The starting design was a 72-residue minibinder that laid two helices against a FecR domain-containing protein from Gammaproteobacteria.

Target: MKRKISQVVVLFTLGMFISGQVYSQNIDTVATVLAKKGDVNIISATGTVAAKRKSLLIEKDIVVTGLDARTSLKFNDGTITTLGSDSEMLIKQYKWSADDKAPAAEFELVKGVFRTVTGLITKVKTPSYTVKTLMGSIGIRGTDFWGGYLDKDAIDVLFVEGEHEIVITNEFGTTVLTKPGQGTTIKAGKAPTAAKFWPQKKVDRAVNSTRF

Starting binder: NEELDRRFNRLMDRLFALFRLYRRARRRIDEAGGATPAQERRLARLQRLHRATMRQVHRVADQIMRADEAAR

Computed backbone of the complex, before any changes:
């Protein structure tokens, strides 16, 4: 996948979504909408548009889902991120190329829930892949994991599968998840809870929140 | 291409199904106070199948992208 298009002239119009087909293909695209259900919107520097299958995303775009909505995003490195209902995620930074030894991705989850099956961006020696939240940061090194707000006042993180740990940190402490089924909960003003195996009912709530 | 979309969704669901099987097997081992070598091999197989299924998800996502490009 080519991330650098140095000879491509980027044509930017304030026209509308209809005009974007040519211009979007020539921008440093980082992800594509692979699937959607219900109301999904993309907030960009030029405004808000309804997302469609094949909609292109760039750095600084915000993906927003309505109630009972879902979307799966495919990033350039193969990472699949699915947003559940009432979710808002900012693509804050995404730097990936096949020959980059220090790729980086940073996302911000403003609200809602997500599931990520990581691709190649976390397969290097020192990956930088972070999801920021109001209550703490989630650092990932190549996993299938779920995160989000099952309740408004806390963010939850669940380790589903992976060969590497998930590190959750805020100003009050750090928790590391290393085994399938472990999770942590972070409330404002408190350290992430110690890693523990979640009861099946909580796992099912998390899983179902990102299923189509 | 609706068939690829359905396959993608089924594979994403299969990842969670494998995860539930792993958790069920792990719970039995924990309740028994230890694992036999056969039980450990089953856990390892479930994890390998999960990771193989993750690769299938990536491949089907790539196929969807290629099919969408071919359609114009």
């Amino acid at each position: 996948m080519k991330r650098k298009i140095s000879q491509v002239v980027v044509l930017f119009t304030l026209g509308m979504f209809i005009s974007g087909q040519v211009y979007s293909q020539n921008i440093d695209t980082v992800a594509t909408v692979l699937a959607k259900k219900g109301d999904v919107n993309i907030i960009s520097a030029t405004g808000t548009v309804a997302a469609k299958r094949k909609s292109l995303l760039i750095e600084k775009d915000i993906v927003v889902t309505g109630l009972d909505a879902r979307t799966s995003l495919k990033f350039n490195d193969g990472t699949i991120t699915t947003l559940g209902s009432d979710s808002e995620m900012l693509i804050k930074q995404y730097k990936w190329s096949a020959d980059d030894k220090a790729p980086a991705a940073e996302f911000e989850l403003v609200k809602g829930v997500f599931r990520t099956v990581t691709g190649l961006i976390t397969k290097v020696k020192t990956p930088s892949y972070t999801v920021k939240t109001l209550m703490g940061s989630i650092g990932i090194r190549g996993t299938d994991f779920w995160g989000g707000y099952l309740d408004k006042d806390a963010i939850d993180v669940l380790f589903v599968e992976g060969e590497h740990e998930i590190v959750i940190t805020n100003e009050f402490g750090t928790t590391v998840l290393t085994k399938p089924g472990q999770g942590t909960t972070i409330k404002a003003g408190k350290a992430p809870t110690a890693a523990k195996f979640w009861p099946q009912k909580k796992v099912d709530r998390a899983v179902n929140s990102t299923r189509f | 291409n609706e068939e690829l979309d359905r396959r993608f969704n089924r594979l994403m669901d299969r990842l969670f199904a494998l995860f539930r099987l792993y958790r069920r097997a792990r719970r039995r081992i924990d309740e028994a106070g230890g694992a036999t070598p056969a039980q450990e091999r089953r856990l390892a197989r479930l994890q390998r199948l999960h990771r193989a299924t993750m690769r299938q998800v990536h491949r089907v996502a790539d196929q969807i992208m290629r099919a969408d490009e071919a359609a114009r």

On helix 1, binder Phe8, Phe16 and Phe19 covered largely nonpolar target surface. Helix 2 ran from the target's acidic Glu161, Glu163 and Asp144 across to its Lys74, Leu34 and Arg53. Structures and binding outcomes here were all computed, with no experiments behind them. Each mutant was compared with the parent, meaning the best design up to that point.

## Arg23Gln

Once Arg23Gln was made, the binder was predicted to grip the target about as tightly as the parent. Arg23, on helix 1, had hydrogen-bonded to target Gln200 and the Trp198 backbone, which the shorter glutamine only grazed. Binder Arg26 gained packing on target Phe197, and Arg51 a bond to the target's Gly162 backbone, perhaps compensating. The parent stayed.

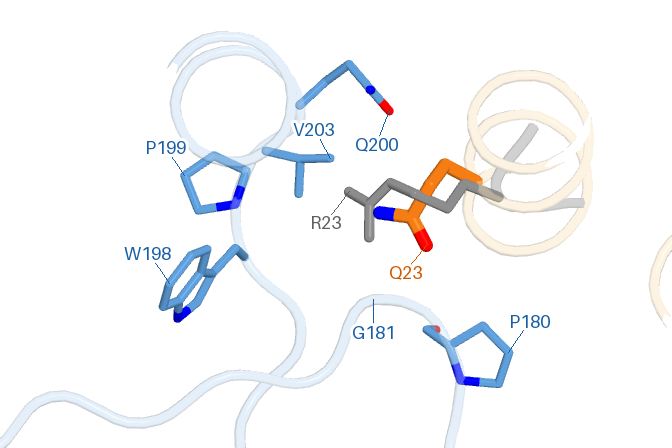
Arg23Gln near target Trp198, Gln200 and Val203, with the old side chain gray, the new one orange and target residues blue. Throughout, dashed lines are the polar contacts of just the one model drawn; a bond that most other predictions lack is treated as absent in the text.

## His50Arg + His58Lys

With His50Arg + His58Lys, the binder was predicted to bind far less readily. On helix 2, His50 had hydrogen-bonded to target Asp144, and His58 to the backbone of target Gly78 and Thr118. The mutant had no reliable placement. Long, flexible cations may be poor substitutes for compact rings, though neither substitution could be blamed alone.

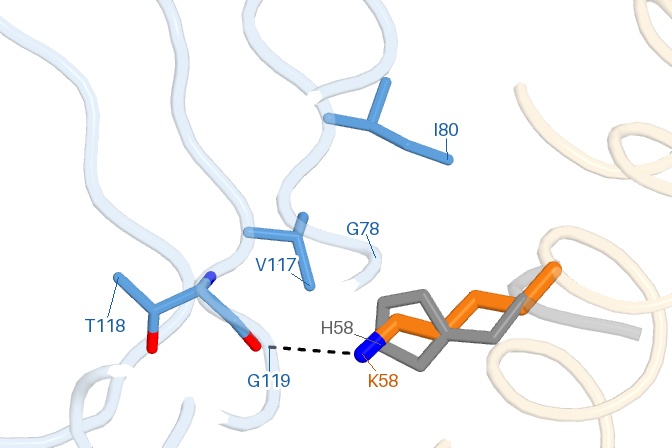
His58Lys beside target Gly78, Val117 and Thr118.

## Phe16Leu + Asp62Gln

Owing to Phe16Leu + Asp62Gln, the modelled complex weakened sharply. Leucine kept the phenylalanine's packing on target Arg115 and Val207 and touched Arg211, but lost Val160. On helix 2, neutral Gln62 gave up the salt bridge to target Lys74 and found no steady partner. Either loss could have mattered.

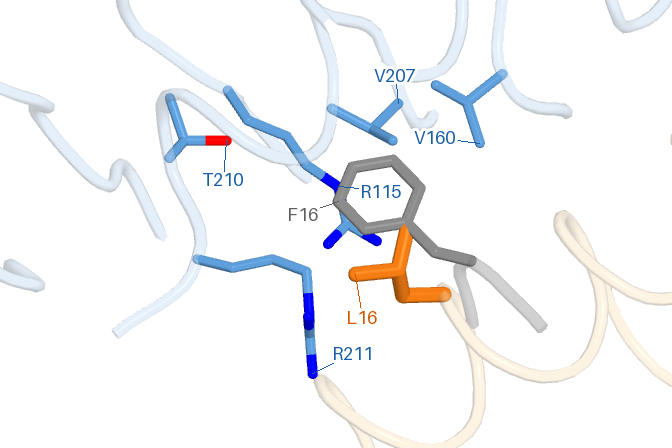
Phe16Leu among target Arg115, Val160, Val207 and Arg211.

## Ala61Glu

Ala61Glu was expected to weaken binding severely. Binder Ala61 had packed against target Lys74, so an acid might have seemed a natural partner, yet the mutant could not be placed with confidence. Probably the helix lay too close to the target here to fit anything much bigger than a methyl group.

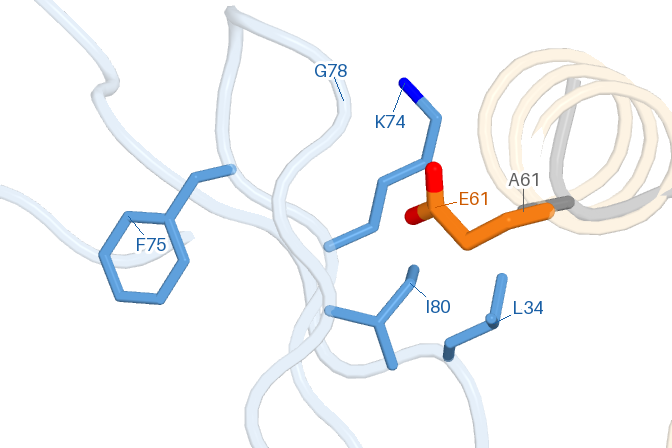
Ala61Glu, laid onto the parent's pose, near target Leu34, Lys74 and Ile80.

## Leu15Gln + Tyr22Arg

In simulations, the Leu15Gln + Tyr22Arg mutant was predicted to bind much less favorably than the parent. Gln15, like the leucine, only brushed target Arg115, Val117 and Asp144. Position 22 traded packing on target Pro180 for a salt bridge to Glu161. Meanwhile, binder Arg51 lost its own bridge to that glutamate, His50 its bond to target Asp144, and Phe19 its packing on target Leu158. The new charge pair may have come at the expense of existing contacts.

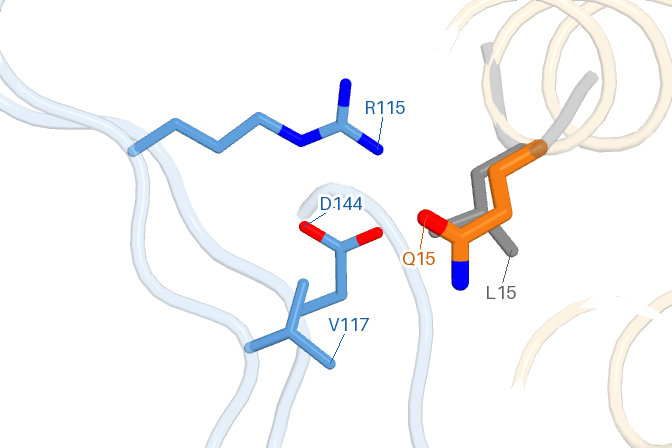
Leu15Gln near target Arg115, Val117 and Asp144.

## His50Gln

Once His50Gln was made, the predicted grip was far looser than the parent's, with no dependable pose. Besides bonding to target Asp144, the histidine had packed on Glu161. Glutamine can donate a hydrogen bond too, so this result, like the earlier one with arginine, suggested that the ring's shape and bonding geometry mattered.

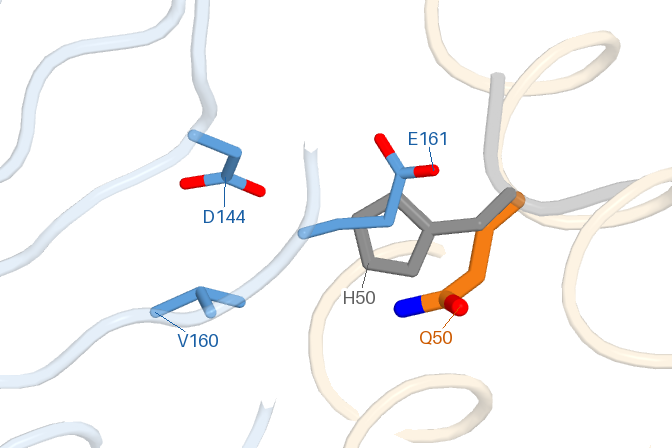
His50Gln beside target Asp144, Val160 and Glu161.

## Leu15Asn

Carrying Leu15Asn, the binder was predicted to bind much less readily and had no trustworthy placement. The leucine's faint contacts did not explain so large an effect. It may have supported the helix or its nonpolar neighbors, a role that would suit neither asparagine nor the glutamine tried earlier.

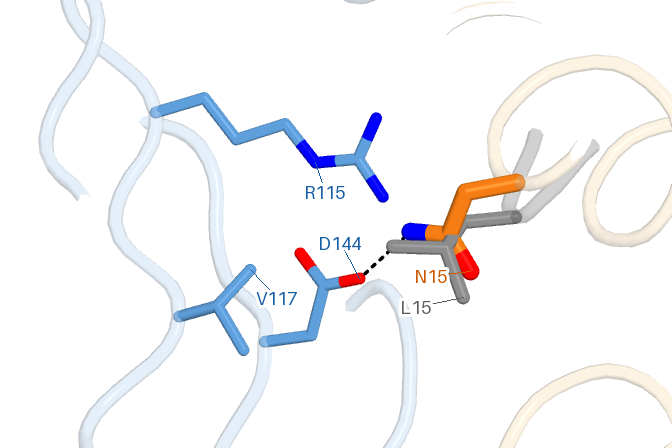
Leu15Asn near target Arg115, Val117 and Asp144.

## Asp13Tyr + Tyr22Val

With Asp13Tyr + Tyr22Val, the computed complex weakened greatly, and no convincing pose emerged. The pair removed the acid that bridged to target Arg211 and the ring that lay on target Pro180. Aromatic rings pack well on proline, and valine is short and a poor helix former, but the two effects could not be separated.

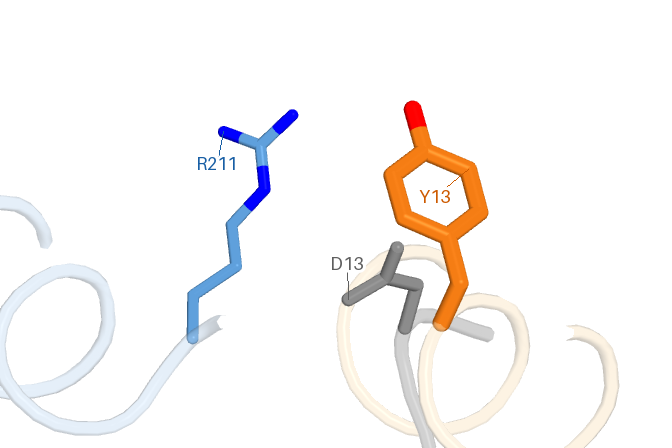
Asp13Tyr next to target Arg211.

## Met12Tyr

Met12Tyr was expected to reduce binding greatly. Met12, on helix 1, had lightly touched target Ile80, Thr82, Arg115 and Val117, whereas tyrosine packed on Ile80 and Val117. However, binder His58 lost its bond to the target's Gly78 backbone, and binder Asp68 its backbone bond with target Lys54. The stiff ring may have gained its packing by nudging helix 2 out of place.

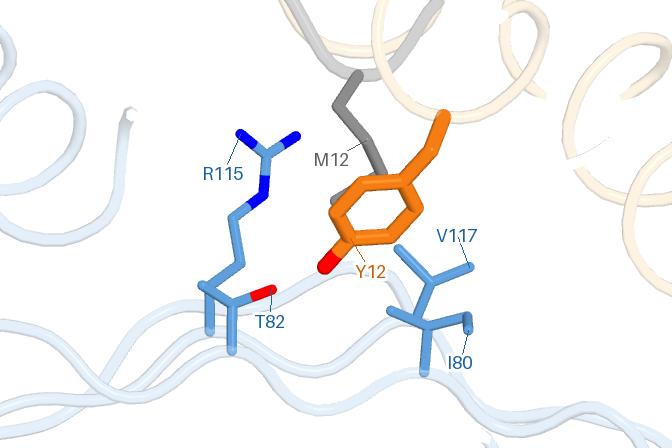
Met12Tyr facing target Ile80, Thr82, Arg115 and Val117.

## Met54Phe + Arg72Lys

The Met54Phe + Arg72Lys mutant was computed to bind far less favorably than the parent, and its placement was uncertain. Binder Met54 had packed on target Val117 and Asp144, while the terminal Arg72 had hardly reached target Lys54. That made the swap of flexible methionine for a rigid ring the likelier cause, though it was not tested alone.

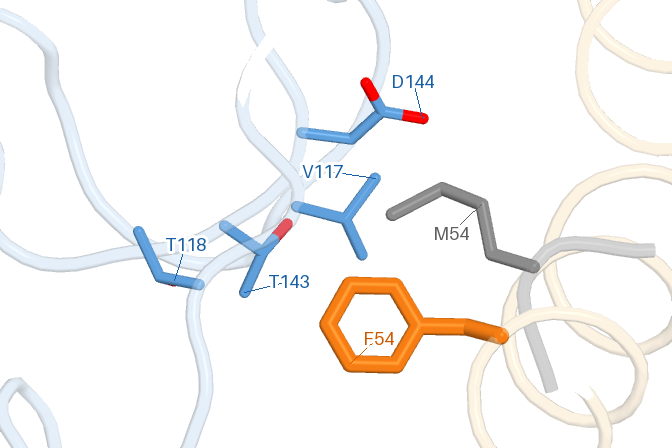
Met54Phe beside target Val117, Thr118 and Asp144.

## Arg23Glu + Met54Phe

Once Arg23Glu + Met54Phe was introduced, the binder was predicted to hold the target much more loosely. This time Phe54 packed on target Val117 and Asp144 as methionine had, so the ring could fit. Glu23 lost the arginine's hydrogen bonds and just skimmed target Pro180 and Gly181. Since glutamine had lost those bonds harmlessly, the negative charge, Phe54 or both were more plausible causes.

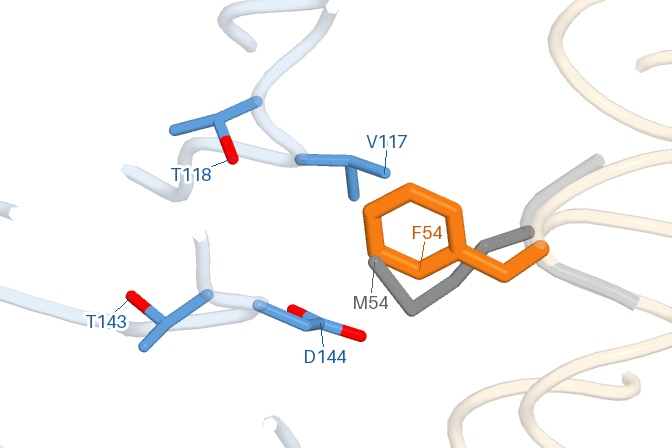
Met54Phe, in the mutant with Arg23Glu, near target Val117 and Asp144.

## Ala61Val

With Ala61Val, the binder was predicted to bind far less readily, and no pose was credible. Valine is uncharged and only modestly larger than alanine, but it branches right beside the backbone. Taken with the glutamate result, this pointed to a tight gap against target Lys74, although valine's poor helix propensity may have contributed.

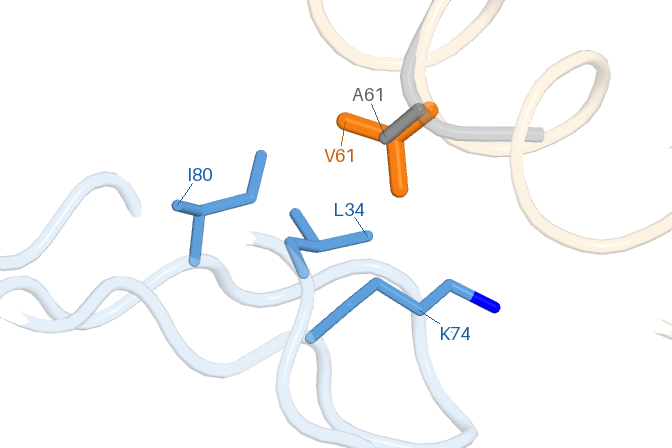
Ala61Val near target Leu34, Lys74 and Ile80.

## Arg23Phe + Gln47Lys

Owing to Arg23Phe + Gln47Lys, the predicted complex became much weaker. Phe23 replaced the arginine's hydrogen bonds with packing on target Gly181, Phe197, Pro199, Gln200 and Val203. On helix 2, Lys47 still lay against target Glu161 but lost the glutamine's hydrogen bond and formed no salt bridge. Broader packing and an apparently complementary charge thus did not add up to a gain.

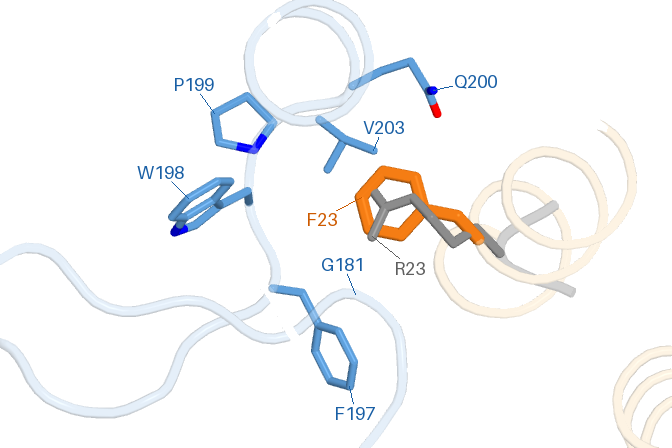
Arg23Phe among target Phe197, Pro199, Gln200 and Val203.

## Asp13Val + Phe19Met

Asp13Val + Phe19Met was expected to weaken binding drastically. Valine could not keep the salt bridge to target Arg211. Binder Phe19 had covered target Leu158, Val160, Pro180, Gly181 and Val203, but the mutant adopted a different pose, with Met19 grazing target Gly78, Ile80, Val117 and Thr118 instead. Losing a charge pair and an aromatic anchor together probably let the binder shift.

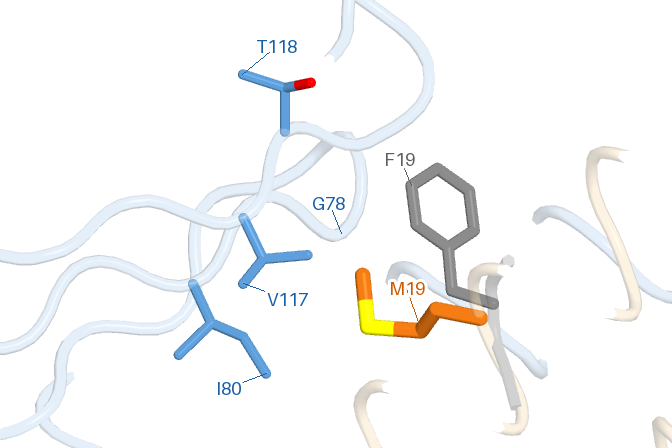
Phe19Met near target Gly78, Ile80, Val117 and Thr118, with the parent laid onto the new pose.

## Arg20Ile + Asp30Gln

In simulations, the Arg20Ile + Asp30Gln mutant was predicted to bind more favorably than the parent, and it replaced the starting design in that role. Ile20 gave up a salt bridge to target Asp204 and only lightly touched Gln200 and Val203. Position 30, farther along helix 1, had no steady target contact before or after. Binder Arg26 gained packing on target Phe197, but that had also appeared in mutants that did not improve. The contacts left the gain unexplained, and neither substitution could take sole credit.

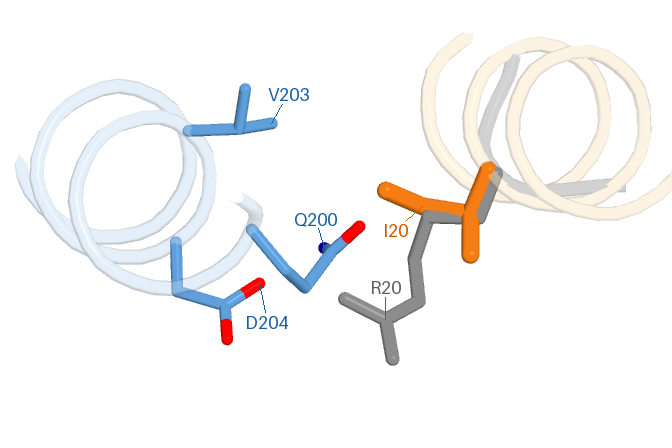
Arg20Ile near target Gln200, Val203 and Asp204.

## Phe16Trp

Once Phe16Trp was added, the binder was predicted to grip more tightly than the Arg20Ile + Asp30Gln parent. In that parent, Phe16 had packed on target Arg115, Val207 and Arg211. Tryptophan kept those contacts and also reached target Trp146 and Val160, although binder Phe8 lost its packing on target Ser72. The larger ring probably filled this site better, offering a broad face to both nonpolar groups and arginines. The substitution was kept.

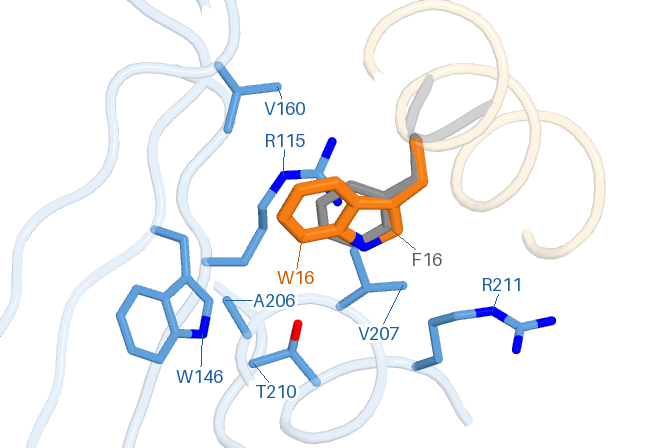
Phe16Trp among target Arg115, Trp146, Val160, Val207 and Arg211.

## What the target wants from a binder

The best design overall carried Phe16Trp + Arg20Ile + Asp30Gln. It had a confidently modelled interface and was predicted to bind better than the start.

Final binder: NEELDRRFNRLMDRLWALFILYRRARRRIQEAGGATPAQERRLARLQRLHRATMRQVHRVADQIMRADEAAR

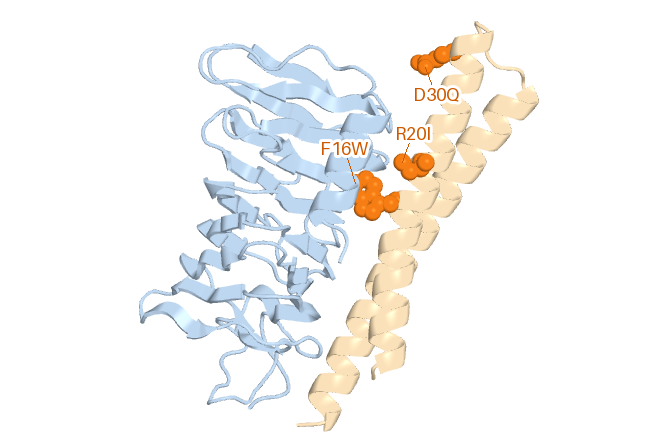
The final complex, with the target pale blue, the binder pale orange and the substituted side chains as orange spheres.

On binder helix 1, the predictions favored a large aromatic at 16, ideally tryptophan, and retaining leucine at 15 and methionine at 12. Phe19 on the patch around target Val160, Tyr22 on target Pro180 and Asp13 opposite target Arg211 also looked worth keeping, though they were changed only in pairs. Position 23 accepted arginine or glutamine, and the salt bridge at 20 was dispensable alongside Asp30Gln.

On helix 2, they favored histidine at 50 for target Asp144 and tiny alanine at 61 against target Lys74. Paired substitutions gave more tentative support to binder Gln47, Met54, His58 and Asp62. Binder Arg51 held target Glu161, while Phe8, Ile64 and Met65 covered target Leu34, and Asp5 and Asp68 paired with target Arg53, though none of these was varied.

The predictions argued against extra bulk at binder positions 12 and 61, polar amides at 15, and replacing His50. They also argued against adding a charge just because an opposite one lay nearby on the target.